Substitutions in a minibinder against an LprI-like protein

The surface covered by the binder was a mostly helical face, with adjoining loops, of a lysozyme inhibitor LprI-like N-terminal domain-containing protein from Paracoccaceae. All structures and binding outcomes here came from computation, and none was measured.

Target sequence, possibly a single domain: MRRILATVWLLLAAPMALAQGPAFDGAPVDACLAEQSGDGGQPHSCIGTAATACIAGPDGGTTVGMSICLTGEYEHWDGLLNSAYAEAMQKAETTDADMKKIGSSVEAQAPLLQDMQRKWIAFRDAACNWERSKWGGGTGGGPASVDCAMTLTAEQYLRIAPSLREGG

Starting minibinder, 78 residues: MKIYTEEELEEIEKKAKELQSDYLFLFRIMRRAVKNQLIRVKNSGNPKDKEALKKLREFLAEVVEKIKEEAKEAEKKQ

Predicted complex (target, then binder):
Amino acid sequence: MRRILATVWLLLAAPMALAQGPAFDGAPVDACLAEQSGDGGQPHSCIGTAATACIAGPDGGTTVGMSICLTGEYEHWDGLLNSAYAEAMQKAETTDADMKKIGSSVEAQAPLLQDMQRKWIAFRDAACNWERSKWGGGTGGGPASVDCAMTLTAEQYLRIAPSLREGG
Amino acid sequence: MKIYTEEELEEIEKKAKELQSDYLFLFRIMRRAVKNQLIRVKNSGNPKDKEALKKLREFLAEVVEKIKEEAKEAEKKQ
Repeated sequence: MRRILATVWLLLAAPMALAQGPAFDGAPVDACLAEQSGDGGQPHSCIGTAATACIAGPDGGTTVGMSICLTGEYEHWDGLLNSAYAEAMQKAETTDADMKKIGSSVEAQAPLLQDMQRKWIAFRDAACNWERSKWGGGTGGGPASVDCAMTLTAEQYLRIAPSLREGG
Repeated sequence: MKIYTEEELEEIEKKAKELQSDYLFLFRIMRRAVKNQLIRVKNSGNPKDKEALKKLREFLAEVVEKIKEEAKEAEKKQ
């Protein structure tokens, strides 16, 4: 009886293989943005840099591997976007308060930023569901949906991030 | 090392679509990666950017060879 339990325990140890997917590192995105965000830079070219490095590495080129790599970069851009949005919102709220103090009738920035972001989230989800659907249930649909989410999230970050520069 | 023109890449993608290739998505990813790295090379004198472009082109060529192998197998089944 104890020999059967030891065998079952060894089978439960099989989940170690699920932890062995391709290694993802977001640093290539950060390095690329540092190089490309100045005057004359092309920060849109940074989209996909970490996922591509992951895909080109061990175990990255399979369908599962590509999904892992793309999800990692999606999460990296999502973190960047959430931080940029929070900072942009704080700046917009400060500007709105200053305009109110001087009696300006200018439309408030913070509610417009919030409305844009909410509608953008709904658009991203719908667009990427539609991209997945184009694969008709084929094996590329999962990775394509994640790539869509990664790309749109990166593009939204790049739309918001320039507004954080002082001197505006 | 083979450097593909945009016309050649479009023909390869069209063929991969017709075959319902298992490599179609990977090909699109690598095609985008090369395009973006070319943009970075144009904006940089850094030799590391040119070396990265070379490696991406090598990987894209490997993916193209997989698509060509699929095309050859599909012809045998006609």

The binder's second helix made most of the starting contacts, reaching from target Trp135 and Met66, past Asp147 and Thr52, to Ser45 and Gln36. Its third helix lay near target Ala56 and Glu35. Each trial made substitutions in the running best, initially the starting design.

Trial 1. With p.Arg28His and p.Arg40Pro, predicted affinity was much lower than for the running best. Binder position 28 only grazed target Trp135, before and after. Binder Arg40 had packed against target Cys32, Gln36 and Ser45 and hydrogen-bonded to the Ser45 backbone, whereas proline merely brushed Gln36. Binder Asn36 also lost its contacts, perhaps because proline, lacking a backbone NH, disturbed the second helix.

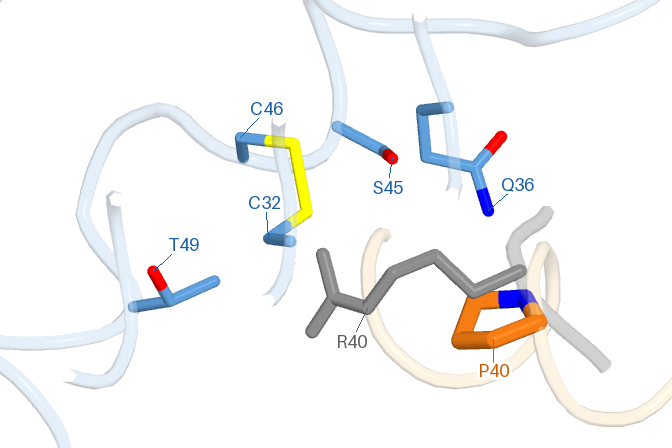
The p.Arg40Pro site near target Cys32, Gln36 and Ser45, with the old side chain gray, the new one orange and target residues blue. Only one of the repeated predictions is pictured each time, with dashes for its possible hydrogen bonds; the text goes by what most predictions agree on, which may be fewer bonds.

Trial 2. The takeaway for p.Arg32Glu with p.Phe59Tyr was that modelled binding deteriorated sharply. Binder Arg32 had formed a salt bridge with target Asp147, while glutamate, sharing the aspartate's charge, found no stable partner. The binder docked differently, and its position 59 left target Ala56 for Thr63, Met66, Thr139, Gly140 and Pro143. The charge reversal was a plausible cause, though not tested alone.

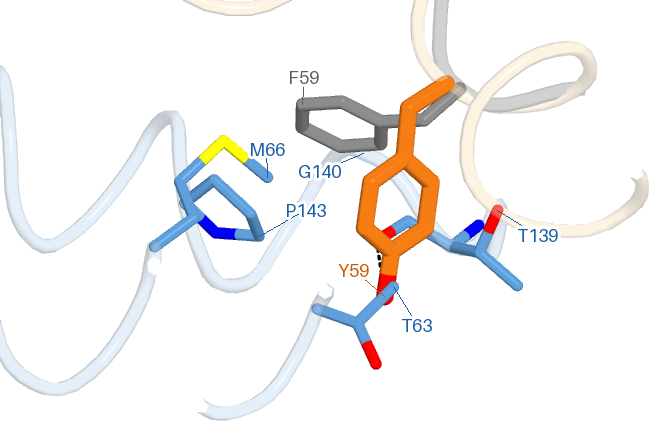
The p.Phe59Tyr site near target Met66, Thr139 and Pro143, with the old binder overlaid on the new pose.

Trial 3. Together, p.Phe25Ser and p.Arg40Asn left the predicted hold on the target far looser. Binder Phe25 had lain against target Met66, Leu70, Trp135, Pro143, Ala144 and Asp147. In a changed pose, the serine hydrogen-bonded to target Asp147 and Thr151, and binder Asn40 to the target's Ala56 backbone. These bonds apparently could not replace the nonpolar packing and the arginine's contacts.

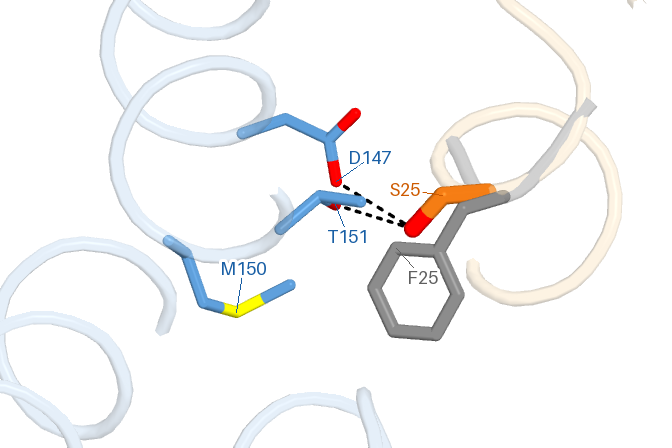
The p.Phe25Ser site near target Asp147 and Thr151, with the old binder overlaid on the new pose.

Trial 4. The variant with p.Leu26Glu and p.Ile39His had much lower computed affinity than the running best. Binder Leu26 had rested on target Met66, and binder Ile39 on target Gln42 and Ser45. The variant could not be placed reliably, so its contacts were unknown. A charge against methionine would be costly to bury, but the histidine may also have contributed.

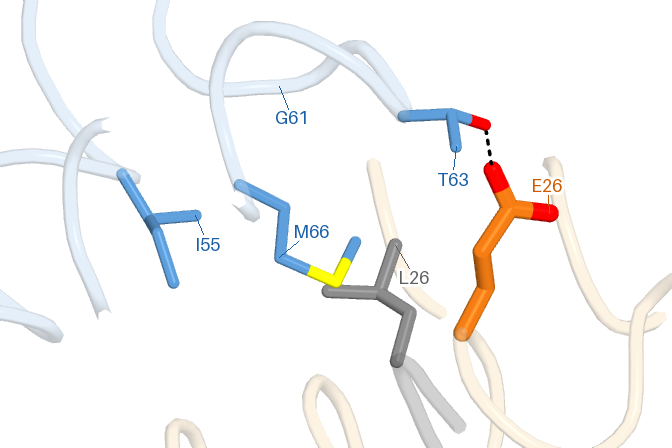
The p.Leu26Glu site near target Ile55, Thr63 and Met66.

Trial 5. For p.Leu26Val with p.Asn36Gln, predicted binding deteriorated greatly. Binder Val26 still met target Met66, and binder Phe59 gained target Ile55. The glutamine kept the packing on target Ser45 but lost the asparagine's hydrogen bond to the target's Ile47 backbone. A longer amide may have fitted poorly, although these modest contact changes did not fully explain so large a drop.

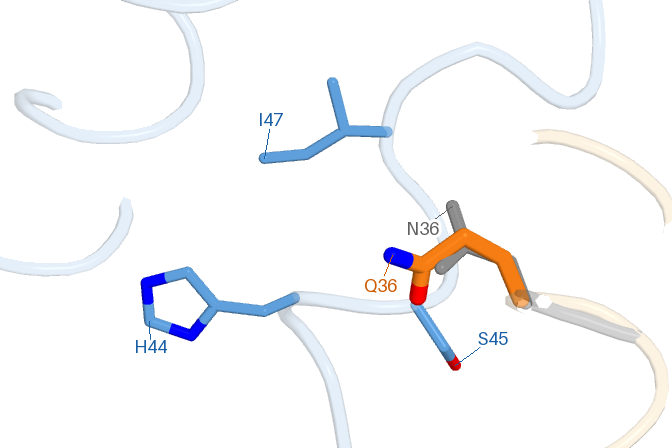
The p.Asn36Gln site near target His44, Ser45 and Ile47.

Trial 6. Introducing p.Arg28Glu and p.Phe59Arg left the modelled hold about as it was, and the running best stayed. Binder position 28 lost its faint contact with target Trp135. Binder Arg59 only skimmed target Ile55, Ala56 and Gly61, where phenylalanine had packed on Ala56, and binder Met30 came off target Thr52. These contacts appeared to matter little.

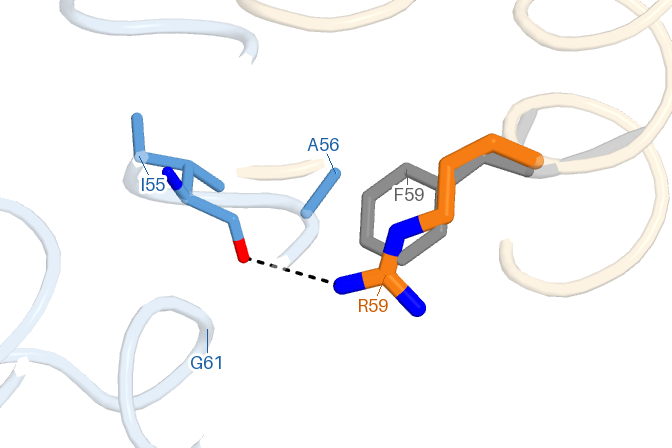
The p.Phe59Arg site near target Ile55, Ala56 and Gly61.

Trial 7. With p.Leu26Asp and p.Arg28Glu, predicted affinity was far lower, and no dependable pose emerged. Since binder Glu28 had been tolerated in trial 6, suspicion fell on the aspartate. As in trial 4, a carboxylate had replaced the leucine that covered the nonpolar side chain of target Met66.

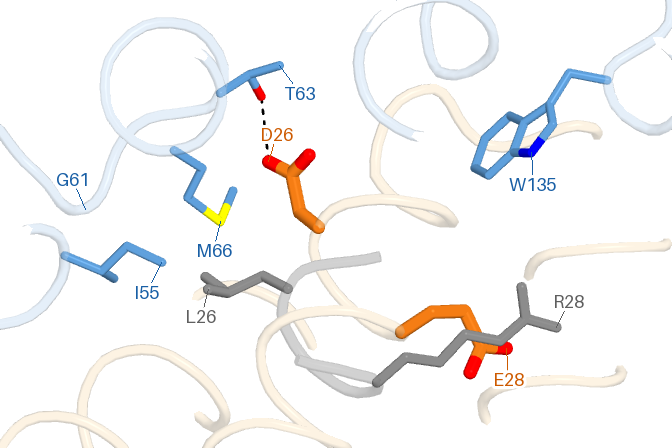
The p.Leu26Asp and p.Arg28Glu sites near target Met66 and Trp135.

Trial 8. The takeaway for p.Phe25Met with p.Met30Leu was that computed binding improved, and this variant became the running best. Binder Met25 kept target Trp135, Pro143, Ala144 and Asp147 but gave up Met66 and Leu70, while binder Leu30 touched target Thr52 more lightly than methionine had. Binder Ile29 now packed on target Ile55 and Met66, and binder Phe59 on Ile55. A flexible nonpolar chain at position 25 may have let its neighbours settle closer, but neither substitution was isolated.

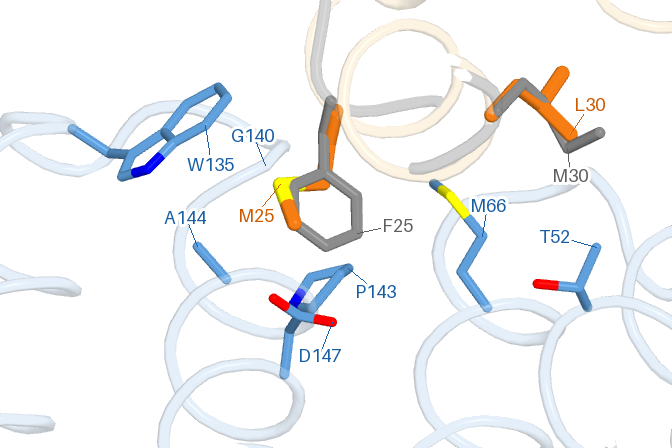
The p.Phe25Met and p.Met30Leu sites near target Thr52, Trp135, Pro143 and Asp147.

Trial 9. The pair p.Leu24Phe and p.Asn36Leu left the predicted hold much looser than that of the new running best. Binder position 24 stayed on target Trp135. Leucine at binder position 36, unable to hydrogen-bond through its side chain, traded target Ser45 and Ile47 for Gly48. The pose shifted, and despite new contacts elsewhere, binder Ile29, Arg32 and Ile39 lost target Ile55, Thr151 and Gln42, respectively. The asparagine may have helped keep the helix aligned.

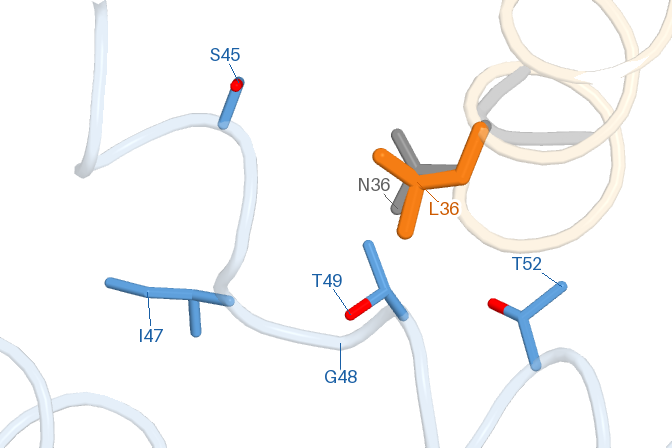
The p.Asn36Leu site near target Ser45, Ile47 and Gly48, with the old binder overlaid on the new pose.

Trial 10. The variant with p.Asp49Asn and p.Ala74Leu had higher predicted affinity and became the running best. In the binder's third helix, Asp49 had sat near the like charge of target Glu35, and the neutral asparagine hydrogen-bonded to it instead. Binder Arg40 exchanged its bond to the target's Ser45 backbone for a salt bridge with Glu35, which binder Ser44 also contacted. Relief of repulsion was the likely explanation, though binder position 74, without a lasting target contact in either form, could have acted indirectly.

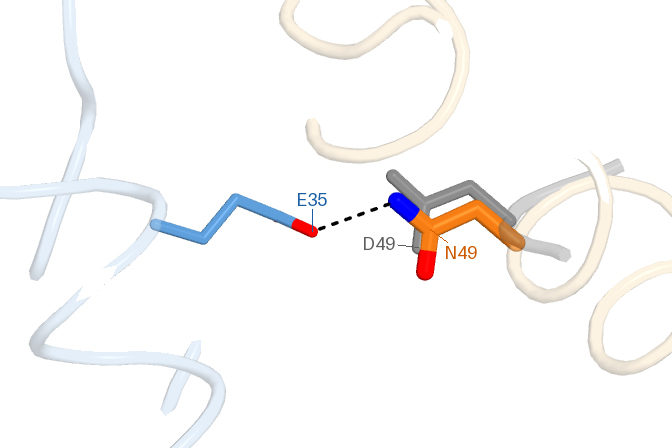
The p.Asp49Asn site beside target Glu35.

Trial 11. For p.Arg28Val with p.Arg40Glu, modelled binding deteriorated severely, and the binder's placement became uncertain. Binder Arg28 had only brushed target Trp135, but binder Arg40 had packed on target Cys32 and paired with Glu35. Glutamate removed that pairing and presumably brought repulsion back to this acidic spot.

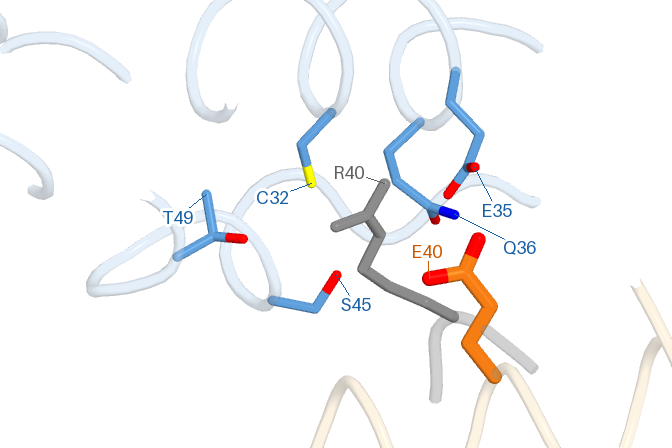
The p.Arg40Glu site near target Cys32 and Glu35, with the variant overlaid on the earlier pose.

Trial 12. Combining p.Asn36Gln and p.Ser44Lys left the computed hold far looser. This time the glutamine kept the bond to the target's Ile47 backbone and added one to Thr52, but stopped packing on Ser45. In the binder's loop, Ser44 had hydrogen-bonded to target Glu35. Lysine hardly reached that residue despite its opposite charge, and binder Arg40 lost its salt bridge. Poor fit at either position could have been responsible.

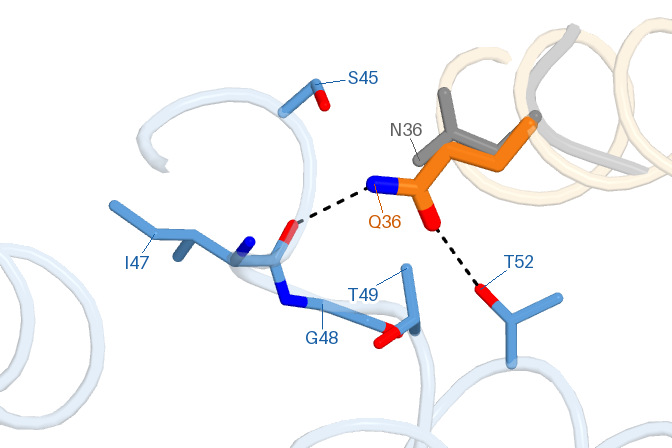
The p.Asn36Gln site near target Ser45, Ile47 and Thr52, with the old binder overlaid on the new pose.

Trial 13. With p.Arg32Gln and p.Asn36Ile, predicted affinity was much lower, and no credible pose was found. Binder Arg32 had engaged target Asp147 and Thr151, and binder Asn36 had engaged target Ser45 and Ile47. Glutamine could not form the salt bridge, nor isoleucine a side-chain hydrogen bond, so two polar anchors were probably lost together.

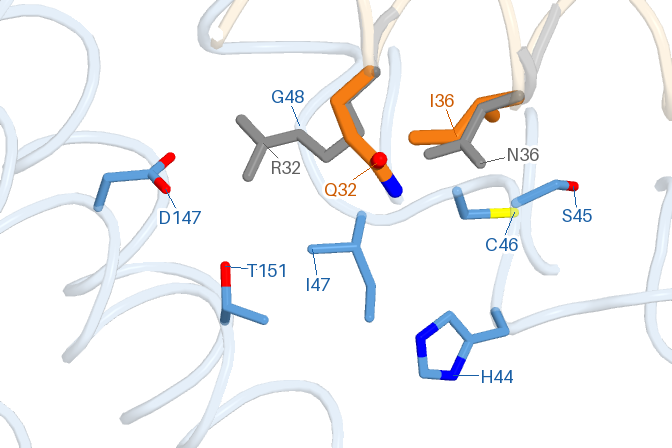
The p.Arg32Gln and p.Asn36Ile sites near target Ile47, Asp147 and Thr151, with the variant overlaid on the earlier pose.

Trial 14. The takeaway for p.Arg32Lys with p.Phe59Met was that predicted binding held steady, so neither was carried forward. Binder Lys32 preserved the salt bridge to target Asp147 without the hydrogen bond to Thr151, suggesting that charge mattered most. Binder Met59 covered target Ile55 and Ala56 as phenylalanine had, while binder Met25 and Leu26 picked up target Met66 and Gly61, respectively.

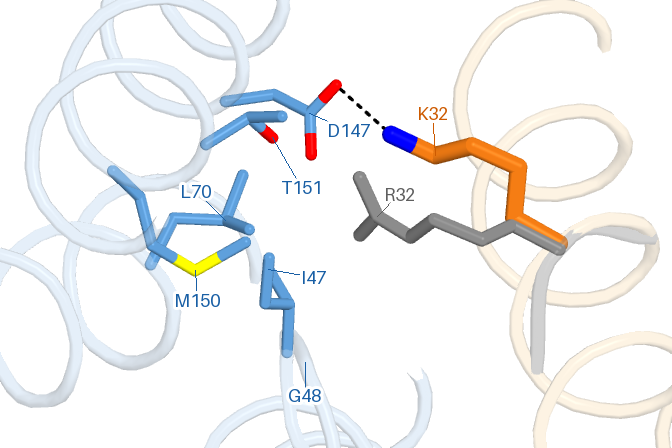
The p.Arg32Lys site near target Asp147 and Thr151.

Trial 15. Together, p.Arg28Lys and p.Asn43Tyr left the modelled hold essentially unchanged, and the running best stayed. Binder position 28 still only grazed target Trp135. Binder Asn43 had hydrogen-bonded to target Gln36, whereas tyrosine packed on target Gln36, Gly40 and Gly41 and bonded to the Asp39 backbone. The wider contact brought no evident gain, perhaps because it only offset the lost bond.

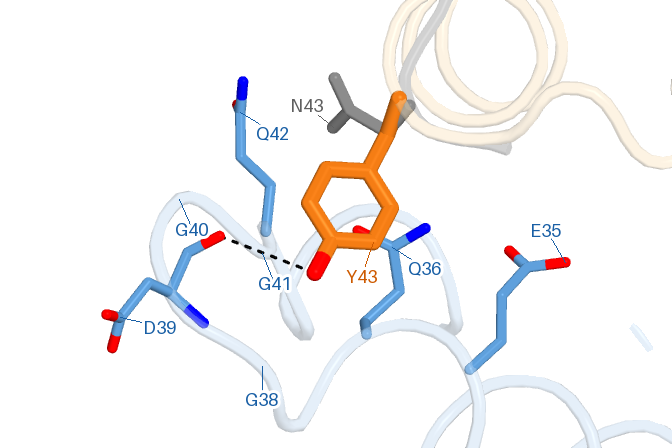
The p.Asn43Tyr site near target Gln36, Asp39, Gly40 and Gly41.

The best design overall came from trial 10 and carried p.Phe25Met, p.Met30Leu, p.Asp49Asn and p.Ala74Leu. It was predicted to bind far better than the starting design, with a confidently modelled interface.

Final sequence: MKIYTEEELEEIEKKAKELQSDYLMLFRILRRAVKNQLIRVKNSGNPKNKEALKKLREFLAEVVEKIKEEAKELEKKQ

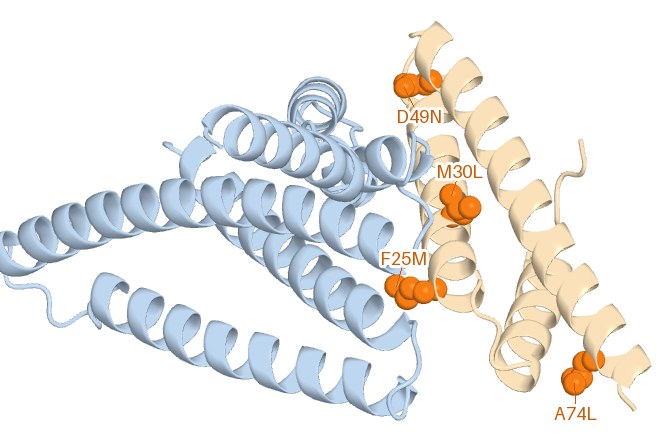
The whole final complex, with the target pale blue, the binder pale orange and side chains differing from the start as orange spheres.

As all substitutions came in pairs, preferences at single positions remained inferences. The predictions favored nonpolar binder side chains over target Trp135, Pro143, Met66 and Ile55: leucine at 24 and 26, methionine at 25 and isoleucine at 29. They favored a positive charge at binder position 32 for target Asp147, and asparagine at 36 beside target Ser45 and Ile47. Around target Glu35, they favored binder Arg40 with small, neutral hydrogen-bonding partners at 44 and 49. Binder positions 28, 43 and 59 accepted some variety. The choices to avoid, on these predictions, were acidic residues at binder positions 26, 32, 40 and 49, serine at 25, proline at 40, and longer or nonpolar replacements for Asn36.